# Mutating a helical minibinder against a DUF6883 domain-containing protein

The starting design is a 63-residue minibinder with two helices. The first lies along a helix of the target, a DUF6883 domain-containing protein from the Terrabacteria group. The second reaches across to the target's strands and loops.

Target sequence: MRDYCLNLEHDNGKHKARLFSSILGMTADDAEDLRQILLEVVKTNEVREGRKDGFGQRYTLDFAIEWQNRSATLRSGWIIDNGSKTPKLTTCYPL

Starting design: QQQKKKKKKELKELMKEFAELFSELAELYKEFEKNGNEKRAISALIAFEILEEMMEELSAELN

All structures and binding effects here are computed, not measured. Each candidate is compared with the parent sequence, the best design so far.

## p.Phe18Trp + p.Arg40Asn + p.Ile46Lys + p.Glu49Val

Binder Phe18 touches target Ala31 and Leu34, and Ile46 sits against target Leu61, Trp78 and Pro87. Binder Arg40 and Glu49 form salt bridges with target Glu46 and Lys16, respectively.

The candidate is predicted to bind far worse and has no reliable pose. Putting lysine's charge in a hydrophobic patch while removing both bridges is probably costly.

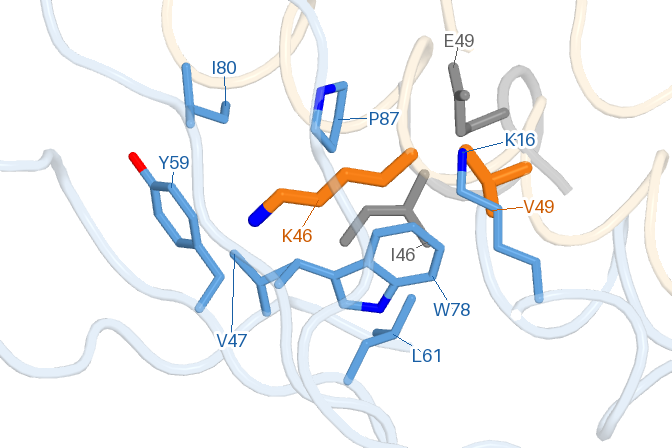
Mutations p.Ile46Lys + p.Glu49Val overlaid on the parent pose, with old side chains gray, new ones orange and target residues, including Lys16, Leu61 and Trp78, blue. In every panel, a dashed line is a polar contact in that particular model; the discussion ignores those that don't recur across predictions.

## p.Glu10Val + p.Phe32Tyr + p.Ser43Gly + p.Glu49Pro

Binder Glu10 grazes target Thr27, Phe32 meets target Val42, Ser43 hydrogen-bonds to the target backbone at Asn45 and Val47, and Glu49 pairs with target Lys16.

These mutations are predicted to impair binding, and the placement becomes uncertain. Glycine and proline may unsettle the second helix.

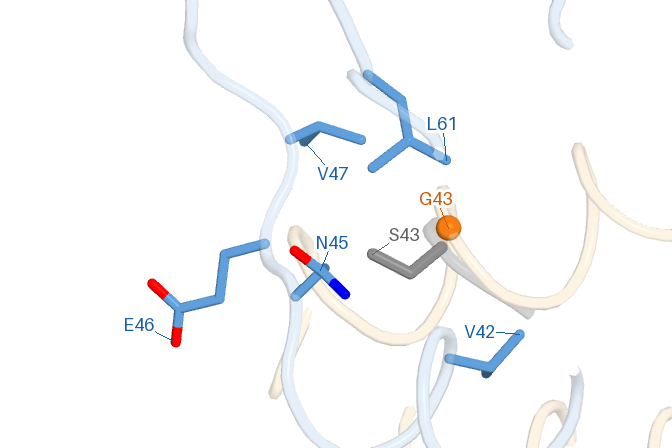
Mutation p.Ser43Gly near target Val42, Asn45 and Val47.

## p.Met54Leu

Binder Met54 rests against target Phe20, Met26 and Leu34.

Predicted binding is essentially unchanged. Leucine keeps target Phe20 and picks up Ile23 in place of the others, apparently an even trade.

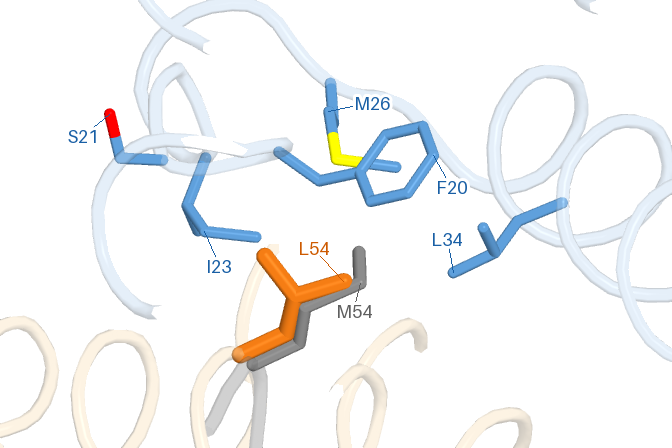
Mutation p.Met54Leu with target Phe20, Ile23, Met26 and Leu34.

## p.Glu24Ser + p.Glu57Ala

Binder Glu24 forms a salt bridge with target Arg35 and touches Leu39, while Glu57 skims target Ala17.

The calculation disfavors this pair. Ser24 hardly reaches the target, Ala57 has no lasting contact, and binder Arg40 also loses its salt bridge. Lost charge pairing is the likely cost.

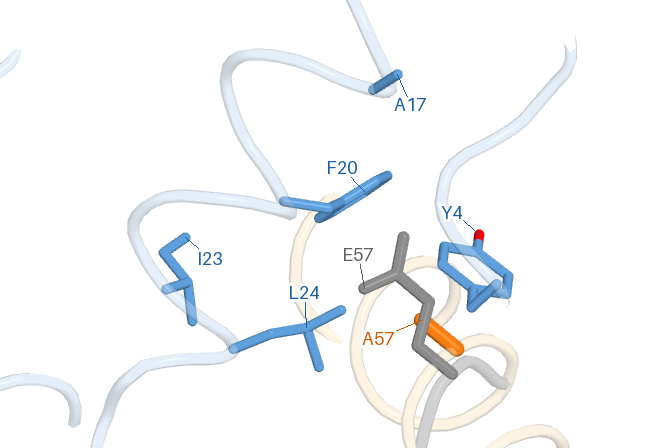
Mutation p.Glu57Ala near target Ala17, Phe20 and Ile23.

## p.Gln1Asn + p.Glu49Gln + p.Glu56Lys + p.Glu57Ala

Binder Glu49 contacts target Lys16 and Trp78, and Glu57 brushes target Ala17. Binder Gln1 and Glu56 have no steady partners.

The candidate is predicted to bind about as well as the parent sequence. Gln49 retains target Trp78 without the salt bridge, suggesting that this bridge is dispensable.

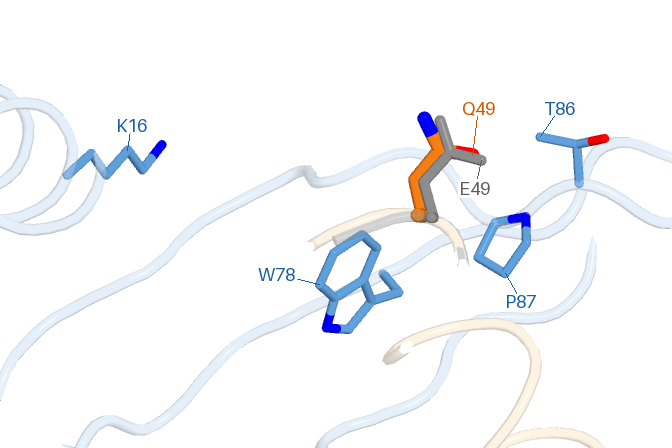
Mutation p.Glu49Gln with target Lys16 and Trp78.

## p.Ala44Val + p.Leu45Phe + p.Glu61Thr

Binder Ala44 lies against target Val42 and Leu45 against target Pro87. Binder Glu61 makes no steady contact.

The combination is predicted to destabilize the complex, leaving no dependable pose. Valine suits helices less than alanine and may crowd target Val42, though its effect is not isolated.

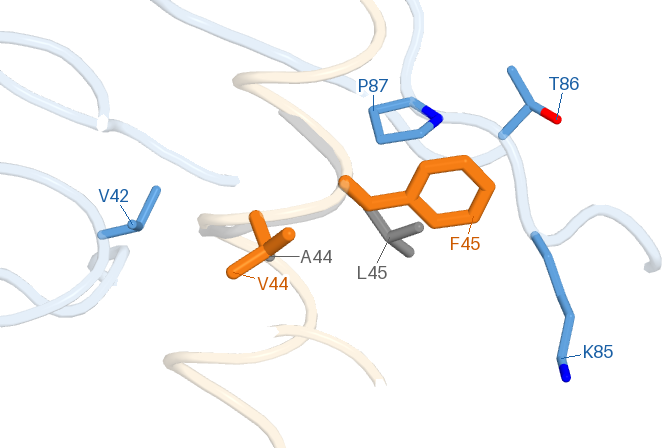
Mutations p.Ala44Val + p.Leu45Phe near target Val42 and Pro87.

## p.Phe22Met + p.Ser43Ala

Binder Phe22 has no regular target contact, while Ser43 hydrogen-bonds to the backbone of target Asn45 and Val47.

This pair is predicted to improve binding and becomes the parent sequence. Ala43 nestles against target Val42 and Leu61, and binder Lys39 gains a backbone hydrogen bond with target Val47. A small, helix-favoring methyl group may fit more snugly, although Met22 could contribute indirectly.

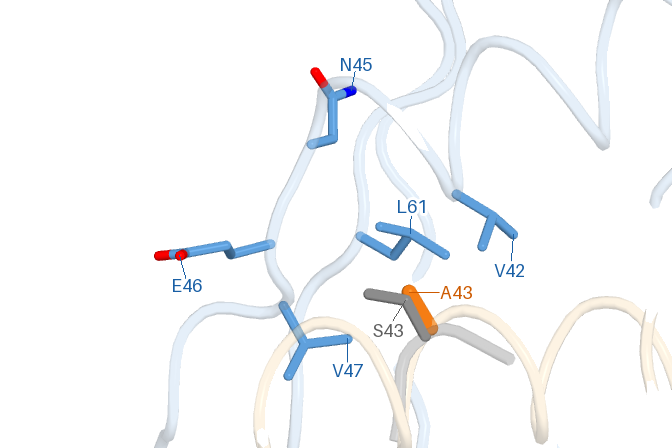
Mutation p.Ser43Ala with target Val42, Val47 and Leu61.

## p.Glu57Ala

In the new parent sequence, binder Glu57 leans on target Ile23.

The calculation shows little preference, so the parent sequence stays. Ala57 meets target Phe20 while binder Ile50 and Met54 lose it, changes that may cancel.

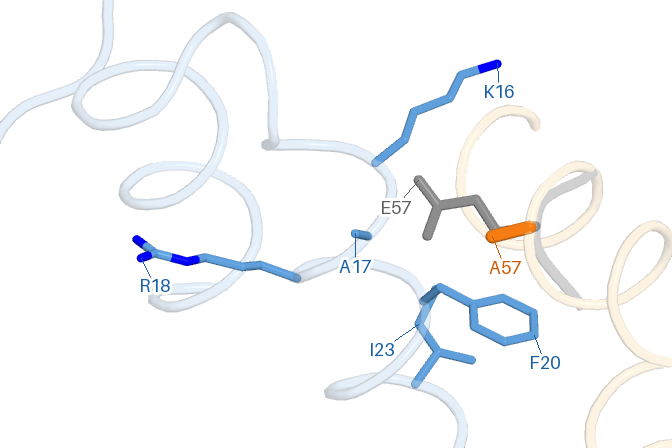
Mutation p.Glu57Ala beside target Phe20 and Ile23.

## p.Lys7Arg + p.Phe18Leu + p.Leu25Phe + p.Glu57Ala

Binder Lys7 only brushes target Leu24, as Leu25 does target Leu39 and Val42. Binder Phe18 contacts target Ile23, Met26, Ala31 and Leu34, and Glu57 touches target Ile23.

Together the mutations are predicted to boost binding, and all are carried forward. Arg7 hydrogen-bonds to the backbone of target Leu24 and Met26, and Phe25 covers target Leu38, Leu39 and Val42. These gains plausibly outweigh the packing given up by Leu18 and Ala57.

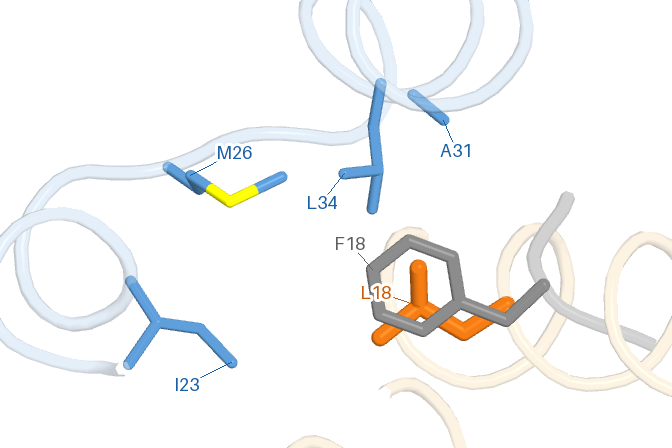
Mutation p.Phe18Leu with target Ile23, Met26, Ala31 and Leu34.

## p.Glu61Lys

Binder Glu61, near the chain's end, grazes target Leu24.

Reversing its charge has no clear predicted effect. Lys61 lies against target Leu24, but this peripheral contact seems to add little.

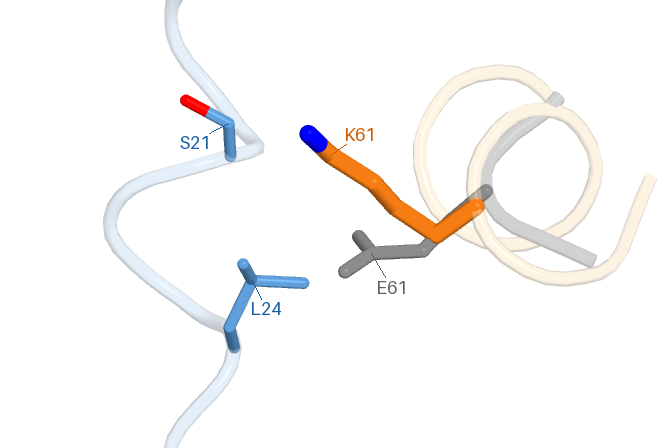
Mutation p.Glu61Lys near target Ser21 and Leu24.

## p.Glu17Asp + p.Phe25Trp

Binder Glu17 touches target Ala28 and Ala31, and Phe25 covers target Leu38, Leu39 and Val42.

The pair is predicted to diminish binding sharply, and no trustworthy pose emerges. Tryptophan may be too bulky here, while aspartate shortens the reach and may weaken the helix.

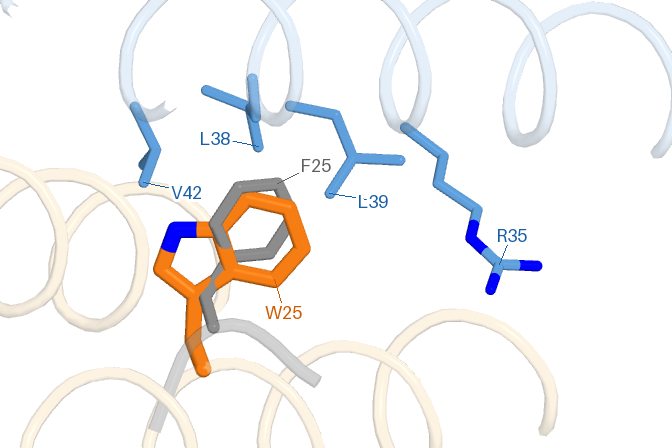
Mutation p.Phe25Trp near target Leu38, Leu39 and Val42.

## p.Leu14Val + p.Arg40Lys + p.Met54Gln + p.Glu61Leu

Binder Leu14 contacts target Met26, Thr27 and Ala28, and Arg40 hydrogen-bonds to the backbone of target Val42 and Lys43. Binder Met54 meets target Phe20, Ile23 and Leu34, while Glu61 skims target Leu24.

Predicted binding stays level. Lys40 preserves the backbone bonds, Gln54 hydrogen-bonds to target Phe20's backbone, and Leu61 reaches target Ile23 and Leu24. These may offset reduced packing at binder positions 14 and 54.

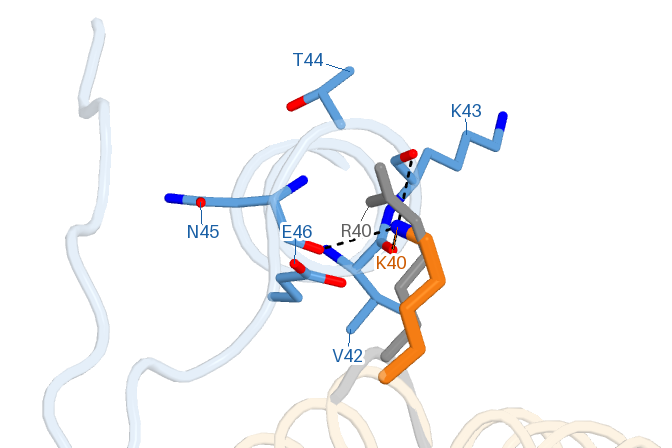
Mutation p.Arg40Lys with target Val42, Lys43 and Asn45.

## p.Leu14Glu + p.Leu58Met

Binder Leu14 sits on target Met26, Thr27 and Ala28, and Leu58 on target Ile23.

The calculation rates candidate and parent sequence about equally. Neither new residue holds a contact, and binder Arg7 loses its hydrogen bonds. Added packing by binder Leu21 and Ile50 may compensate.

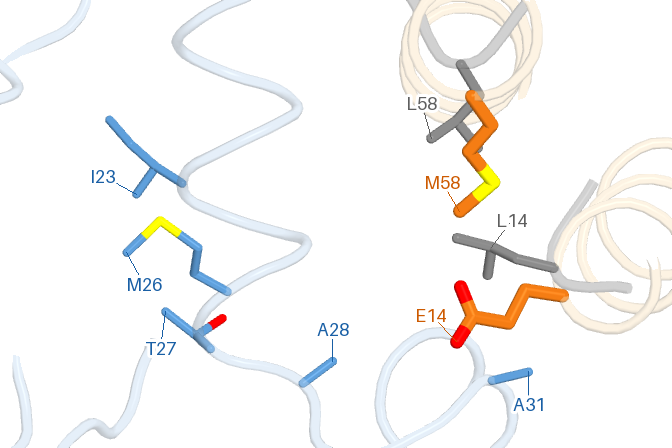
Mutations p.Leu14Glu + p.Leu58Met near target Ile23, Met26, Thr27 and Ala28.

## p.Leu45Ala

Binder Leu45 rests on Pro87 in a target loop.

Alanine is predicted to stabilize the complex, giving a new parent sequence. It still touches target Pro87, while binder Ile46 trades target Leu61 for Val47 and Tyr59. The helix may settle differently, but the contacts do not clearly explain the gain.

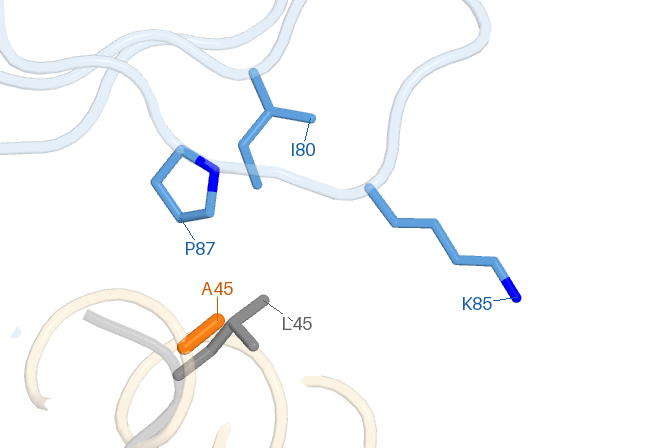
Mutation p.Leu45Ala with target Ile80, Lys85 and Pro87.

## p.Leu18Phe + p.Ala45Phe + p.Ala60Arg

Binder Leu18 scarcely reaches target Leu34, Ala45 touches target Pro87, and Ala60 has no steady partner.

The calculation favors this candidate, which becomes the parent sequence. Phe18 regains target Met26, Ala31 and Leu34, Phe45 spans target Thr86 and Pro87, and Arg60 makes no lasting contact. Either ring could supply the gain. Phe45 also appeared in the disfavored candidate with p.Ala44Val, so its context probably matters.

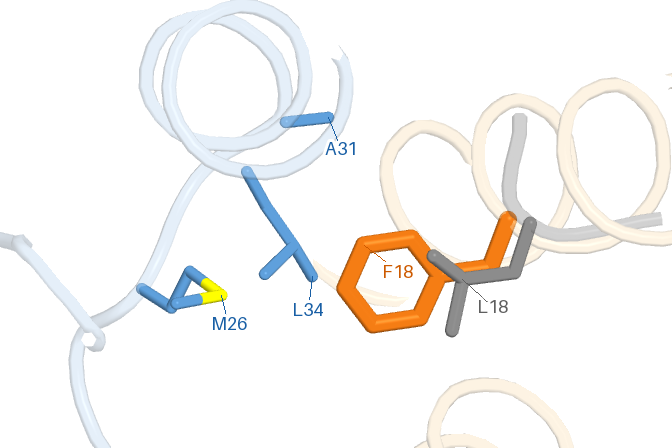
Mutation p.Leu18Phe with target Met26, Ala31 and Leu34.

## p.Lys30Asp + p.Phe45Ala + p.Glu53Asp

Binder Phe45 covers target Thr86 and Pro87, Glu53 lies along target Leu19 and Phe20, and Lys30 has no steady contact.

This candidate is predicted to bind worse. Ala45 keeps only target Pro87, and Asp53 merely grazes the target. Since Ala45 was favored earlier, the aspartates, which suit helices poorly, may bear much of the cost.

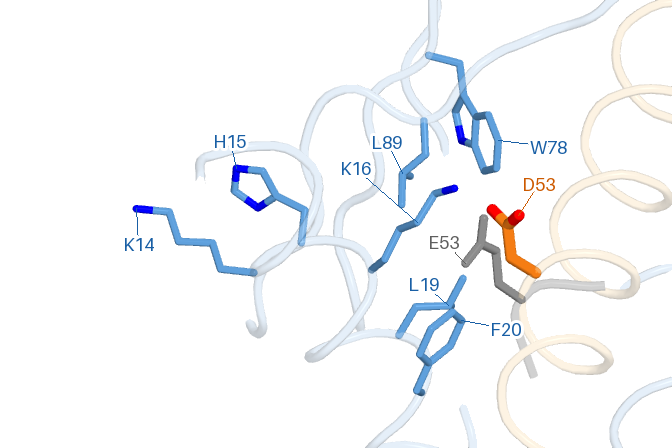
Mutation p.Glu53Asp near target Lys16, Leu19 and Phe20.

## What this target wants from a binder

The best design carries p.Lys7Arg + p.Phe22Met + p.Leu25Phe + p.Ser43Ala + p.Leu45Phe + p.Glu57Ala + p.Ala60Arg. Its interface is confidently modelled, and it is predicted to bind far better than the starting design.

Final design: QQQKKKRKKELKELMKEFAELMSEFAELYKEFEKNGNEKRAIAAFIAFEILEEMMEALSRELN

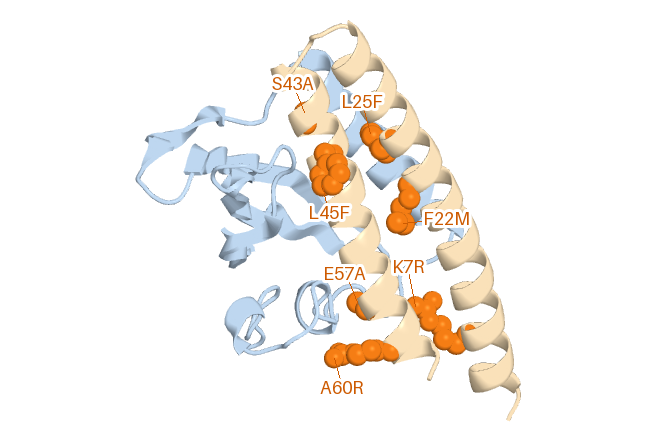
The final complex, with the target pale blue, the binder pale orange and side chains that differ from the start as orange spheres.

The predictions favor a largely hydrophobic interface. On the binder's first helix, Phe18 covers target Met26, Ala31 and Leu34, and Phe25 covers target Leu38, Leu39 and Val42. On the second, small Ala43 fits against target Val42, Ile46 and Ile50 meet target Trp78, and methionine or leucine at 54 meets target Phe20. Binder position 45 accepts alanine or phenylalanine against target Pro87, depending on context.

Favored polar contacts include binder Glu24 pairing with target Arg35, and long basic side chains at binder positions 7 and 40 reaching the target backbone. Binder positions 14, 57 and 61 appear tolerant.

The predictions argue against tryptophan at binder positions 18 and 25, charge at 46, shortened side chains at 17, 24 and 53, and glycine or proline within the second helix. Each was tested alongside other mutations, so these cautions remain inferences.